The starting design is a nanobody set against a PilZ domain-containing protein from Exiguobacterium. All structures and changes in binding described here come from computation, not from experiment.

Target sequence: MKIKRNESFRYQFDQPVSGEFYLVKEGRRTPVGSMKIHNLSPSGMAIATPLKLPIDRSMSIVVEFSLLPGLEPLKLNGRILHEKWLDDQRLYGILLETMKEEQQQIIDMIKQFVKTTS

Starting nanobody: QGQLVESGGGLVQPGGSLRLSCADAGSTSSNNLMAWYRQAPGKERELVARISFDGLTRYADFVKGRFTISRDNAKSTLYLQMNSLKPEDTAMYYCARFEYTAGGTTEYWGQGTRVTVSA

A model of the two together, with the target as the first chain:
Amino acid sequence: MKIKRNESFRYQFDQPVSGEFYLVKEGRRTPVGSMKIHNLSPSGMAIATPLKLPIDRSMSIVVEFSLLPGLEPLKLNGRILHEKWLDDQRLYGILLETMKEEQQQIIDMIKQFVKTTS
Amino acid sequence: QGQLVESGGGLVQPGGSLRLSCADAGSTSSNNLMAWYRQAPGKERELVARISFDGLTRYADFVKGRFTISRDNAKSTLYLQMNSLKPEDTAMYYCARFEYTAGGTTEYWGQGTRVTVSA
């Protein structure tokens, strides 16, 4: 049985949120790097990092973040789709490899963030 | 395209072990996540465990270290080693594959294999 699902929204942060990542290729992990999350959706995110990241279809990225202090961080697999420049900063578009349960966790975390910071 | 076929289910006594397999003949992408779900009579289908293409795993709380998910990407096969089985683990077990693109997520599901844990 085959089912296709589409995403309907993406949240933009006024202040980018801190997180961590590492890259994986052929079972090898890089050291952990720092990132700033500029936007987030159940299936994607845009991040900034001082590191130059490869756009390589054979590599995955593992991201770890929490939008609020005290929440259990989410650790998710993804793939770097592209980069773009914005105000002398490099932003990377990440496709998140999430299941329905993880997508709901992202939605709930965003809702709680909005409630707490509004 | 692609069909998931589960096997390895059966009848086992409490405390016993089973190894489930899922053959995935149609996988064409490294951008996928595979998972085991289960559905007991009268309950909703629930996640048991999932594993990314590069081996990042996550387990439901009820697993409590008793099950191990693994995959062999060269053989396109997903496994679930189930140890210390309990009557509460009695369910139909389903294999799933999730493929991710910029345009959305596609889900593929098997028909399931039955696991019965009873004295």
């Amino acid at each position: 049985m085959k089912i296709k699902r589409n995403e309907s929204f993406r949240y933009q942060f006024d202040q980018p949120v801190s997180g961590e990542f590492y890259l994986v290729k052929e079972g090898r992990r890089t050291p952990v790097g720092s990132m700033k999350i500029h936007n987030l959706s159940p299936s994607g995110m845009a991040i900034a990092t001082p590191l130059k990241l490869p756009i390589d279809r054979s590599m995955s990225i593992v991201v770890e973040f929490s939008l609020l202090p005290g929440l259990e961080p989410l650790k998710l697999n993804g793939r770097i789709l592209h980069e773009k420049w914005l105000d002398d900063q490099r932003l990377y578009g990440i496709l998140l490899e999430t299941m329905k349960e993880e997508q709901q966790q992202i939605i709930d975390m965003i809702k709680q963030f909005v409630k707490t910071t509004s | 395209q692609g069909q998931l076929v589960e096997s390895g289910g059966g009848l086992v006594q409490p405390g016993g072990s089973l190894r489930l397999s899922c053959a995935d003949a149609g996988s064409t992408s490294s951008n996928n996540l595979m998972a085991w779900y289960r559905q007991a009579p009268g309950k909703e289908r629930e996640l048991v465990a999932r594993i990314s293409f590069d081996g990042l795993t996550r387990y439901a709380d009820f697993v409590k270290g008793r099950f191990t998910i693994s995959r062999d990407n060269a053989k396109s096969t997903l496994y679930l080693q189930m140890n210390s089985l309990k009557p509460e683990d009695t369910a139909m077990y389903y294999c799933a594959r999730f493929e991710y693109t910029a345009g959305g997520t596609t889900e593929y599901w098997g028909q399931g294999t039955r696991v019965t844990v009873s004295a």

Residues are numbered sequentially along each chain, not by an antibody scheme. The binder's T105, E107 and W109 pair backbone to backbone with the target's first strand, at R5, I3 and M1. Binder residues L33, A35, Y37, L47, R50 and F98 surround target M99, while binder R50 and R58 form salt bridges with target E102.

Each candidate makes one swap in the reference, the best nanobody so far, which at first is the starting design.

## Position 31 in CDR1

What does N31→I do? Predicted binding is improved, and this candidate becomes the reference. The asparagine rests against target R79, whereas isoleucine also reaches R57 and L95. A nonpolar side chain probably suits the leucine and the hydrocarbon stems of the arginines. Elsewhere, binder D54 gains a salt bridge to target R79, and binder Y37 stops packing against target E101.

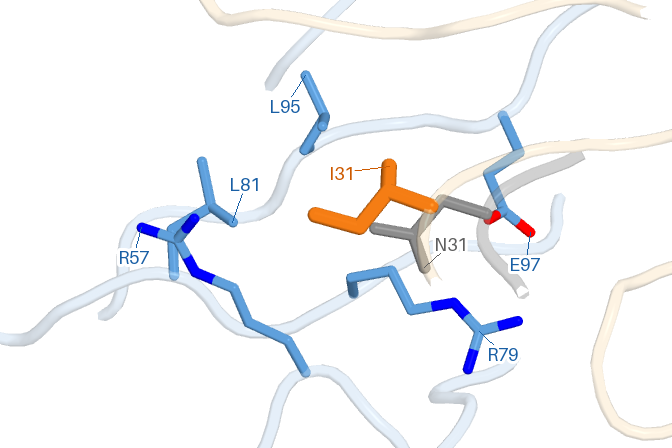
N31→I, with the old side chain in gray, the new one in orange, and target R57, R79, L81, L95 and E97 in blue. In every panel, a dashed line is a polar contact in that particular model; a bond that most other predictions lack is treated as absent in the text.

## Position 56 in CDR2

How does L56→I fare? It scores far below the reference, so leucine stays. L56 lies against target V24, but the isoleucine version cannot be placed on the target with confidence. The side chains are the same size and differ in where they branch, so shape may matter here, although there are no reliable new contacts to confirm it.

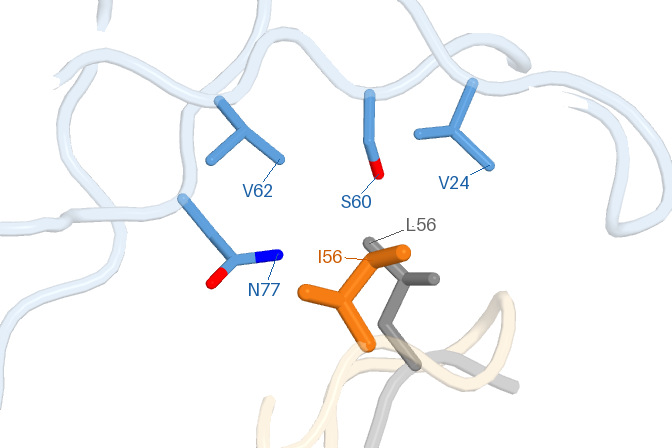
L56→I beside target V24, S60, V62 and N77.

## Position 107 in CDR3

What follows from E107→M? Predicted affinity decreases sharply, and the swap is dropped. Glutamate makes a backbone hydrogen bond with target I3, while its side chain lies along target R5 and forms a salt bridge with it. Methionine yields no dependable complex, possibly because it has no charge to offer the arginine.

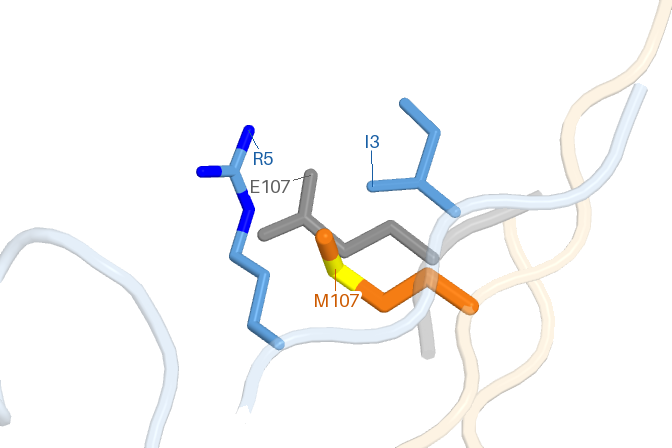
E107→M with target I3 and R5.

## Position 58 in CDR2

Does R58→K make a difference? It comes out behind in the prediction, and arginine remains. Lysine preserves the salt bridge to target E102 and the hydrogen bond to the backbone of target K75. The hydrogen bond to target N77 disappears, though binder L56 now touches that residue. Arginine's broader tip may be better at serving several partners at once.

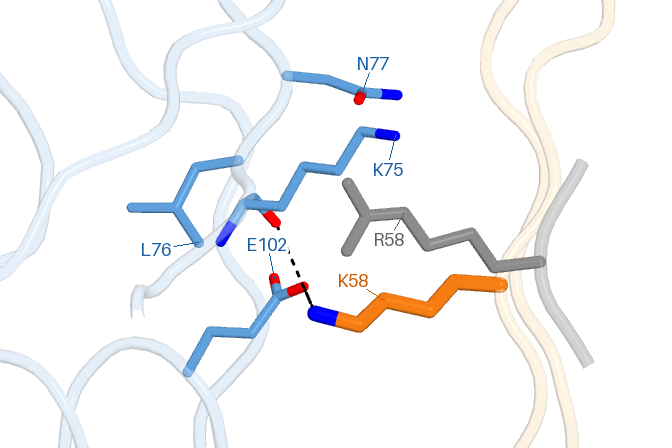
R58→K near target K75, L76, N77 and E102.

## Position 32 in CDR1

What happens with N32→H? Predicted binding is greatly reduced, so the reference stands. Asparagine only grazes target E97, yet with histidine no convincing bound arrangement emerges. The contacts do not explain so large an effect. One possibility is that the bulkier ring disturbs the loop itself.

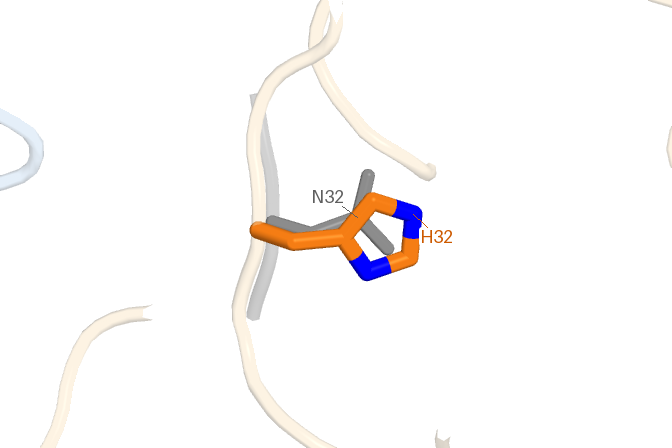
N32→H, with no target residue close enough to be drawn.

## Position 54 in CDR2

How does D54→T compare? It scores above the reference and takes its place. Aspartate has a salt bridge with target R79 and a hydrogen bond to target S60. Threonine gives up the bridge, keeps the hydrogen bond and settles against target S58, suggesting that a small hydroxyl-bearing side chain suits these serines.

Neighbouring contacts shift too. The backbone of binder S30 gains a hydrogen bond to target R79, binder L56 meets target N77, and binder I31 loses its contact with target R57.

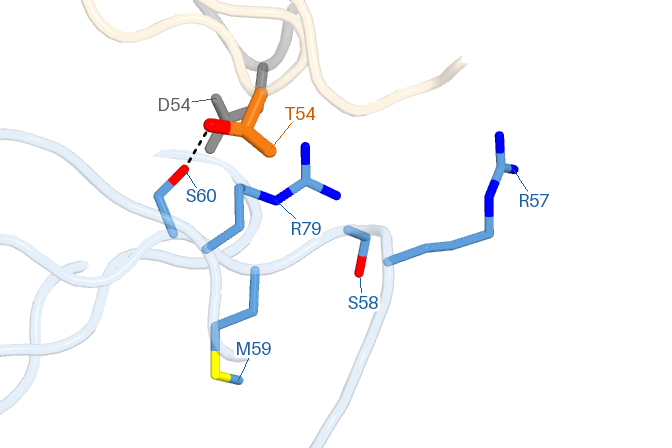
D54→T among target R57, S58, M59, S60 and R79.

## Leucine at position 107

What is the effect of E107→L? The candidate falls far behind in the prediction and is set aside. Leucine keeps both the backbone hydrogen bond and the packing with target I3, but cannot form the salt bridge to target R5. Binder G103 also loses its backbone pairing with target E7, while binder T54 gains packing against target S60. Taken with the methionine result, this suggests that nonpolar bulk cannot replace the negative charge.

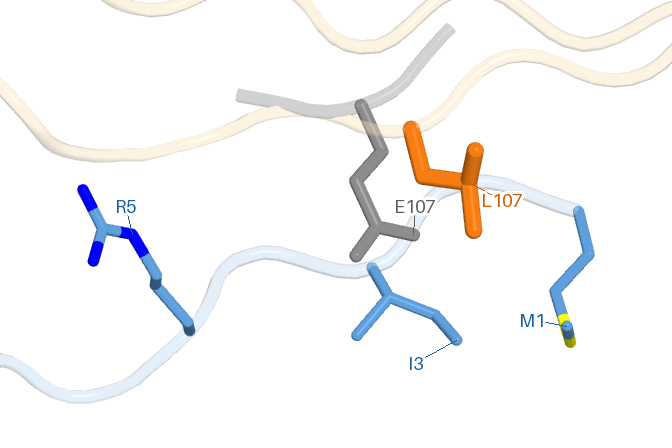
E107→L alongside target M1, I3 and R5.

## Position 100 in CDR3

Where does Y100→K land? It scores far below the reference, which keeps its tyrosine. The ring lies across target L95, E97 and T98, and the residue hydrogen-bonds to the T98 backbone. The lysine version has no trustworthy placement. A flexible, charged chain is probably a poor substitute for a flat ring on this partly nonpolar surface.

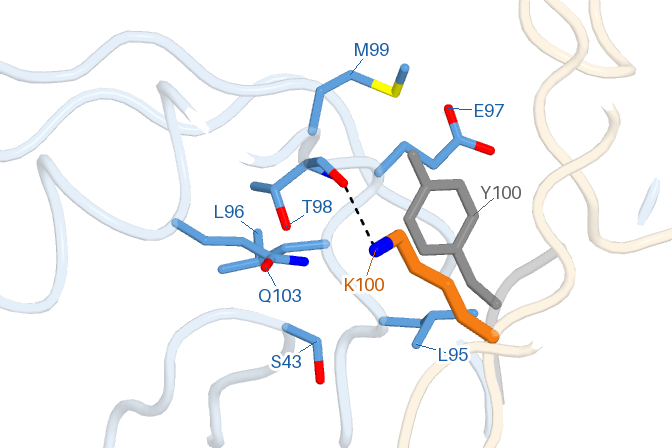
Y100→K with nearby target residues, including L95, E97, T98 and M99.

## Leucine at position 100

And what of Y100→L? Predicted affinity decreases, and the swap is not kept. Leucine still touches target L95 and E97 but loses the packing and hydrogen bond at T98. Binder I31 also parts from target R79, and binder L47 from target M99. A shorter nonpolar side chain seems to do only part of tyrosine's job.

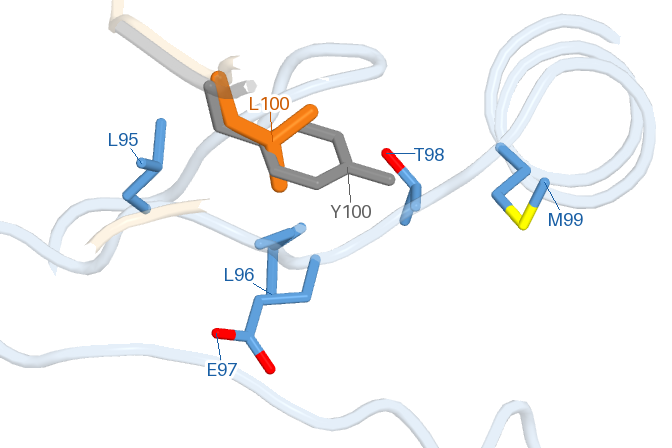
Y100→L beside the target stretch from L95 to M99.

## Position 101 in CDR3

What does T101→M change? Predicted binding is reduced, so threonine stays. Both side chains merely brush target S43 and L95, so methionine's extra length finds nothing new to rest on. The contacts leave the reason for the decline unclear.

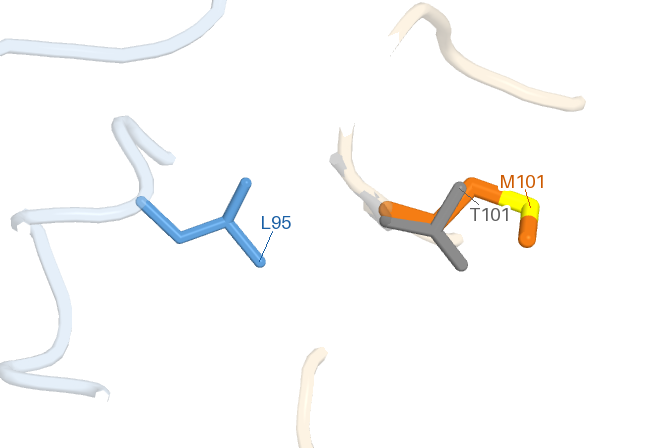
T101→M near target L95.

## Position 102 in CDR3

How does A102→G turn out? It comes out behind in the prediction, and alanine is retained. Alanine lightly touches target E7 and L95, while glycine makes similarly faint contact with target E7 and R10. These contacts explain little. Glycine may loosen the loop, making its bound shape more costly to adopt.

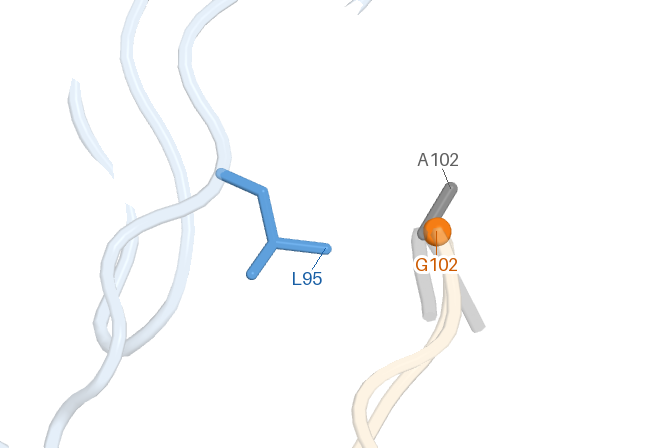
A102→G near target L95.

## Position 50 in CDR2

What comes of R50→E? Predicted affinity decreases steeply, and the reference is kept. Arginine presses against target M99 and forms a salt bridge with target E102. With glutamate, no reliable complex is predicted. Reversing the charge would put one acid near another, so repulsion is a likely cause.

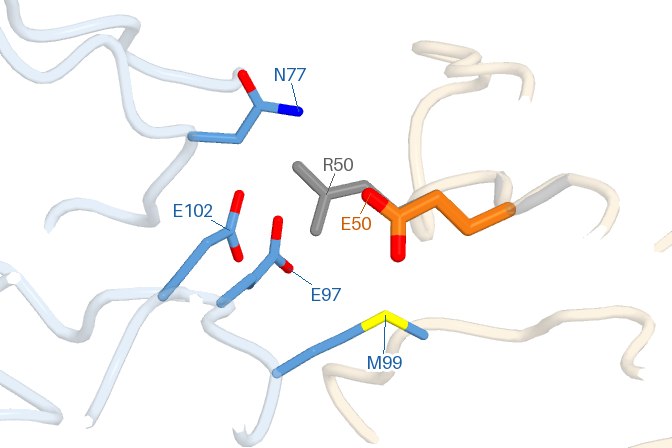
R50→E, overlaid on the reference's pose, with target N77, E97, M99 and E102.

## Glutamine at position 54

How does T54→Q perform? It scores far below the reference, leaving threonine in place. Threonine sits against target S58 and hydrogen-bonds to target S60, whereas the glutamine version cannot be positioned with any certainty. Glutamine can also form hydrogen bonds, but it is longer than either threonine or aspartate and may not fit the space.

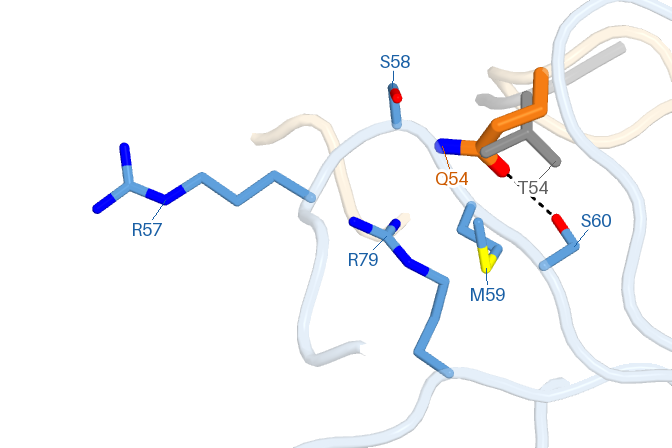
T54→Q among target R57, S58, M59, S60 and R79.

## Position 30 in CDR1

What happens with S30→D? Predicted affinity increases, and this candidate is the new reference. Serine hydrogen-bonds to target R79 through its backbone. Aspartate retains that bond and adds a salt bridge to target R57. The gain plausibly comes from bringing a negative charge to a positive patch without giving up an existing contact.

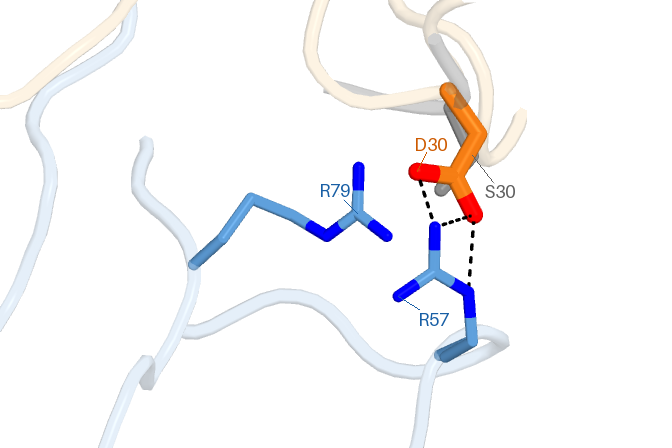
S30→D with target R57 and R79.

## Valine at position 56

Where does L56→V land? It comes out far behind in the prediction and is discarded. Leucine spans target V24, S60 and N77. The shorter valine loses S60, although binder T54 picks up contact with target M59 and S60. Size alone would not account for the isoleucine result, but both replacements branch next to the backbone, which may suit this site poorly.

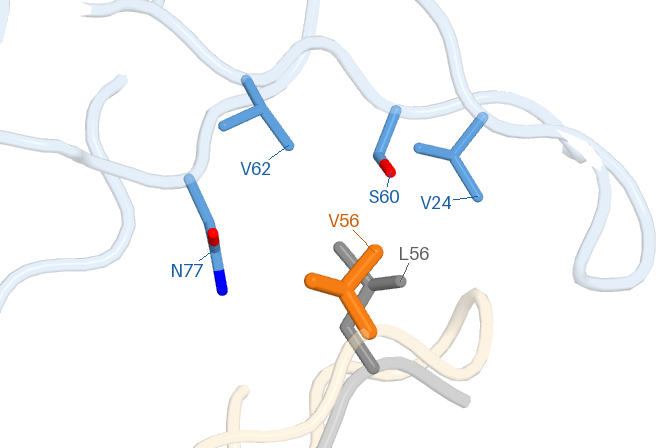
L56→V beside target V24, S60, V62 and N77.

## Arginine at position 100

What does Y100→R do? Predicted binding is greatly reduced, and tyrosine again stays. Its contacts with target L95, E97 and T98 give way to a complex too uncertain to interpret. Arginine and lysine both cost more than leucine does, which suggests that positive charge is unwelcome here, beyond the loss of the ring.

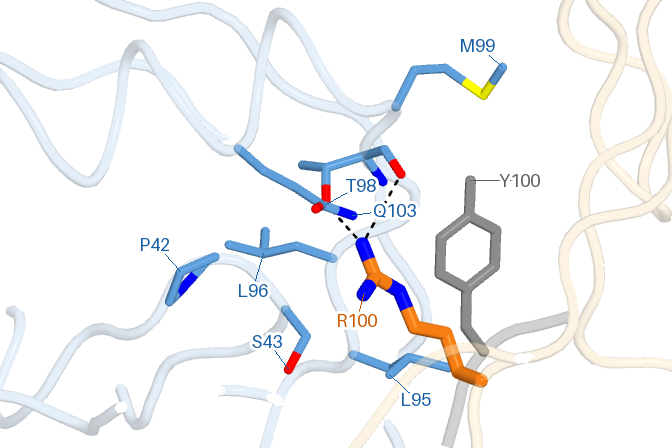
Y100→R with nearby target residues, including S43, L95, T98 and M99.

## Position 105 in CDR3

Does T105→V make a difference? Predicted binding is essentially unchanged, so the reference keeps threonine. Both residues pair with target R5 through the backbone. Valine, similar in shape but without a hydroxyl, loses the hydrogen bond to target Q103 and instead leans on R5. The loss and gain may roughly cancel.

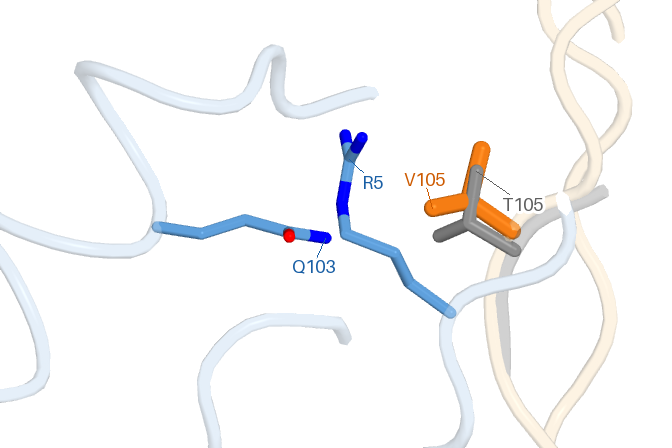
T105→V with target R5 and Q103.

## The resulting design

The best design carries S30→D, N31→I and D54→T. It scores far above the starting nanobody, and its interface is predicted with moderate confidence.

Final nanobody: QGQLVESGGGLVQPGGSLRLSCADAGSTSDINLMAWYRQAPGKERELVARISFTGLTRYADFVKGRFTISRDNAKSTLYLQMNSLKPEDTAMYYCARFEYTAGGTTEYWGQGTRVTVSA

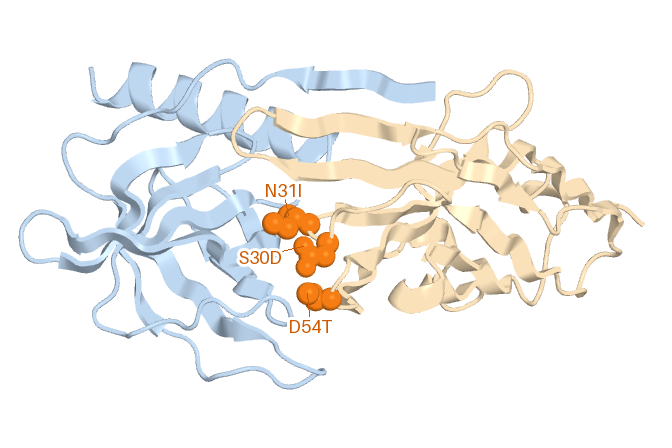
The whole final complex, with the target in pale blue, the binder in pale orange and the side chains that differ from the start as orange spheres.

## What this target wants

Around target R57, R79 and L95, the predictions favor an acid at binder position 30 and a nonpolar side chain such as isoleucine at 31. By target S58 and S60, they favor a compact, neutral hydrogen-bonding residue, threonine, at binder position 54, with leucine at 56 reaching toward target V24 and N77.

They also favor keeping the original charge pairs: binder R50 and R58 facing target E102, and binder E107 facing target R5. At binder position 100, tyrosine offers both a ring for packing and a hydrogen bond to target T98. The packing around target M99 and the backbone pairing with the target's first strand persist in the final model, and within that pairing binder position 105 accepts threonine or valine.

On the binder, the predictions argue against reversing the charge at 50, removing it at 107, or placing a positive residue at 100. They also disfavor glutamine at 54 and branching next to the backbone at 56. Light contact does not make a position free to change, since the swaps at 32, 101 and 102 all reduce predicted binding.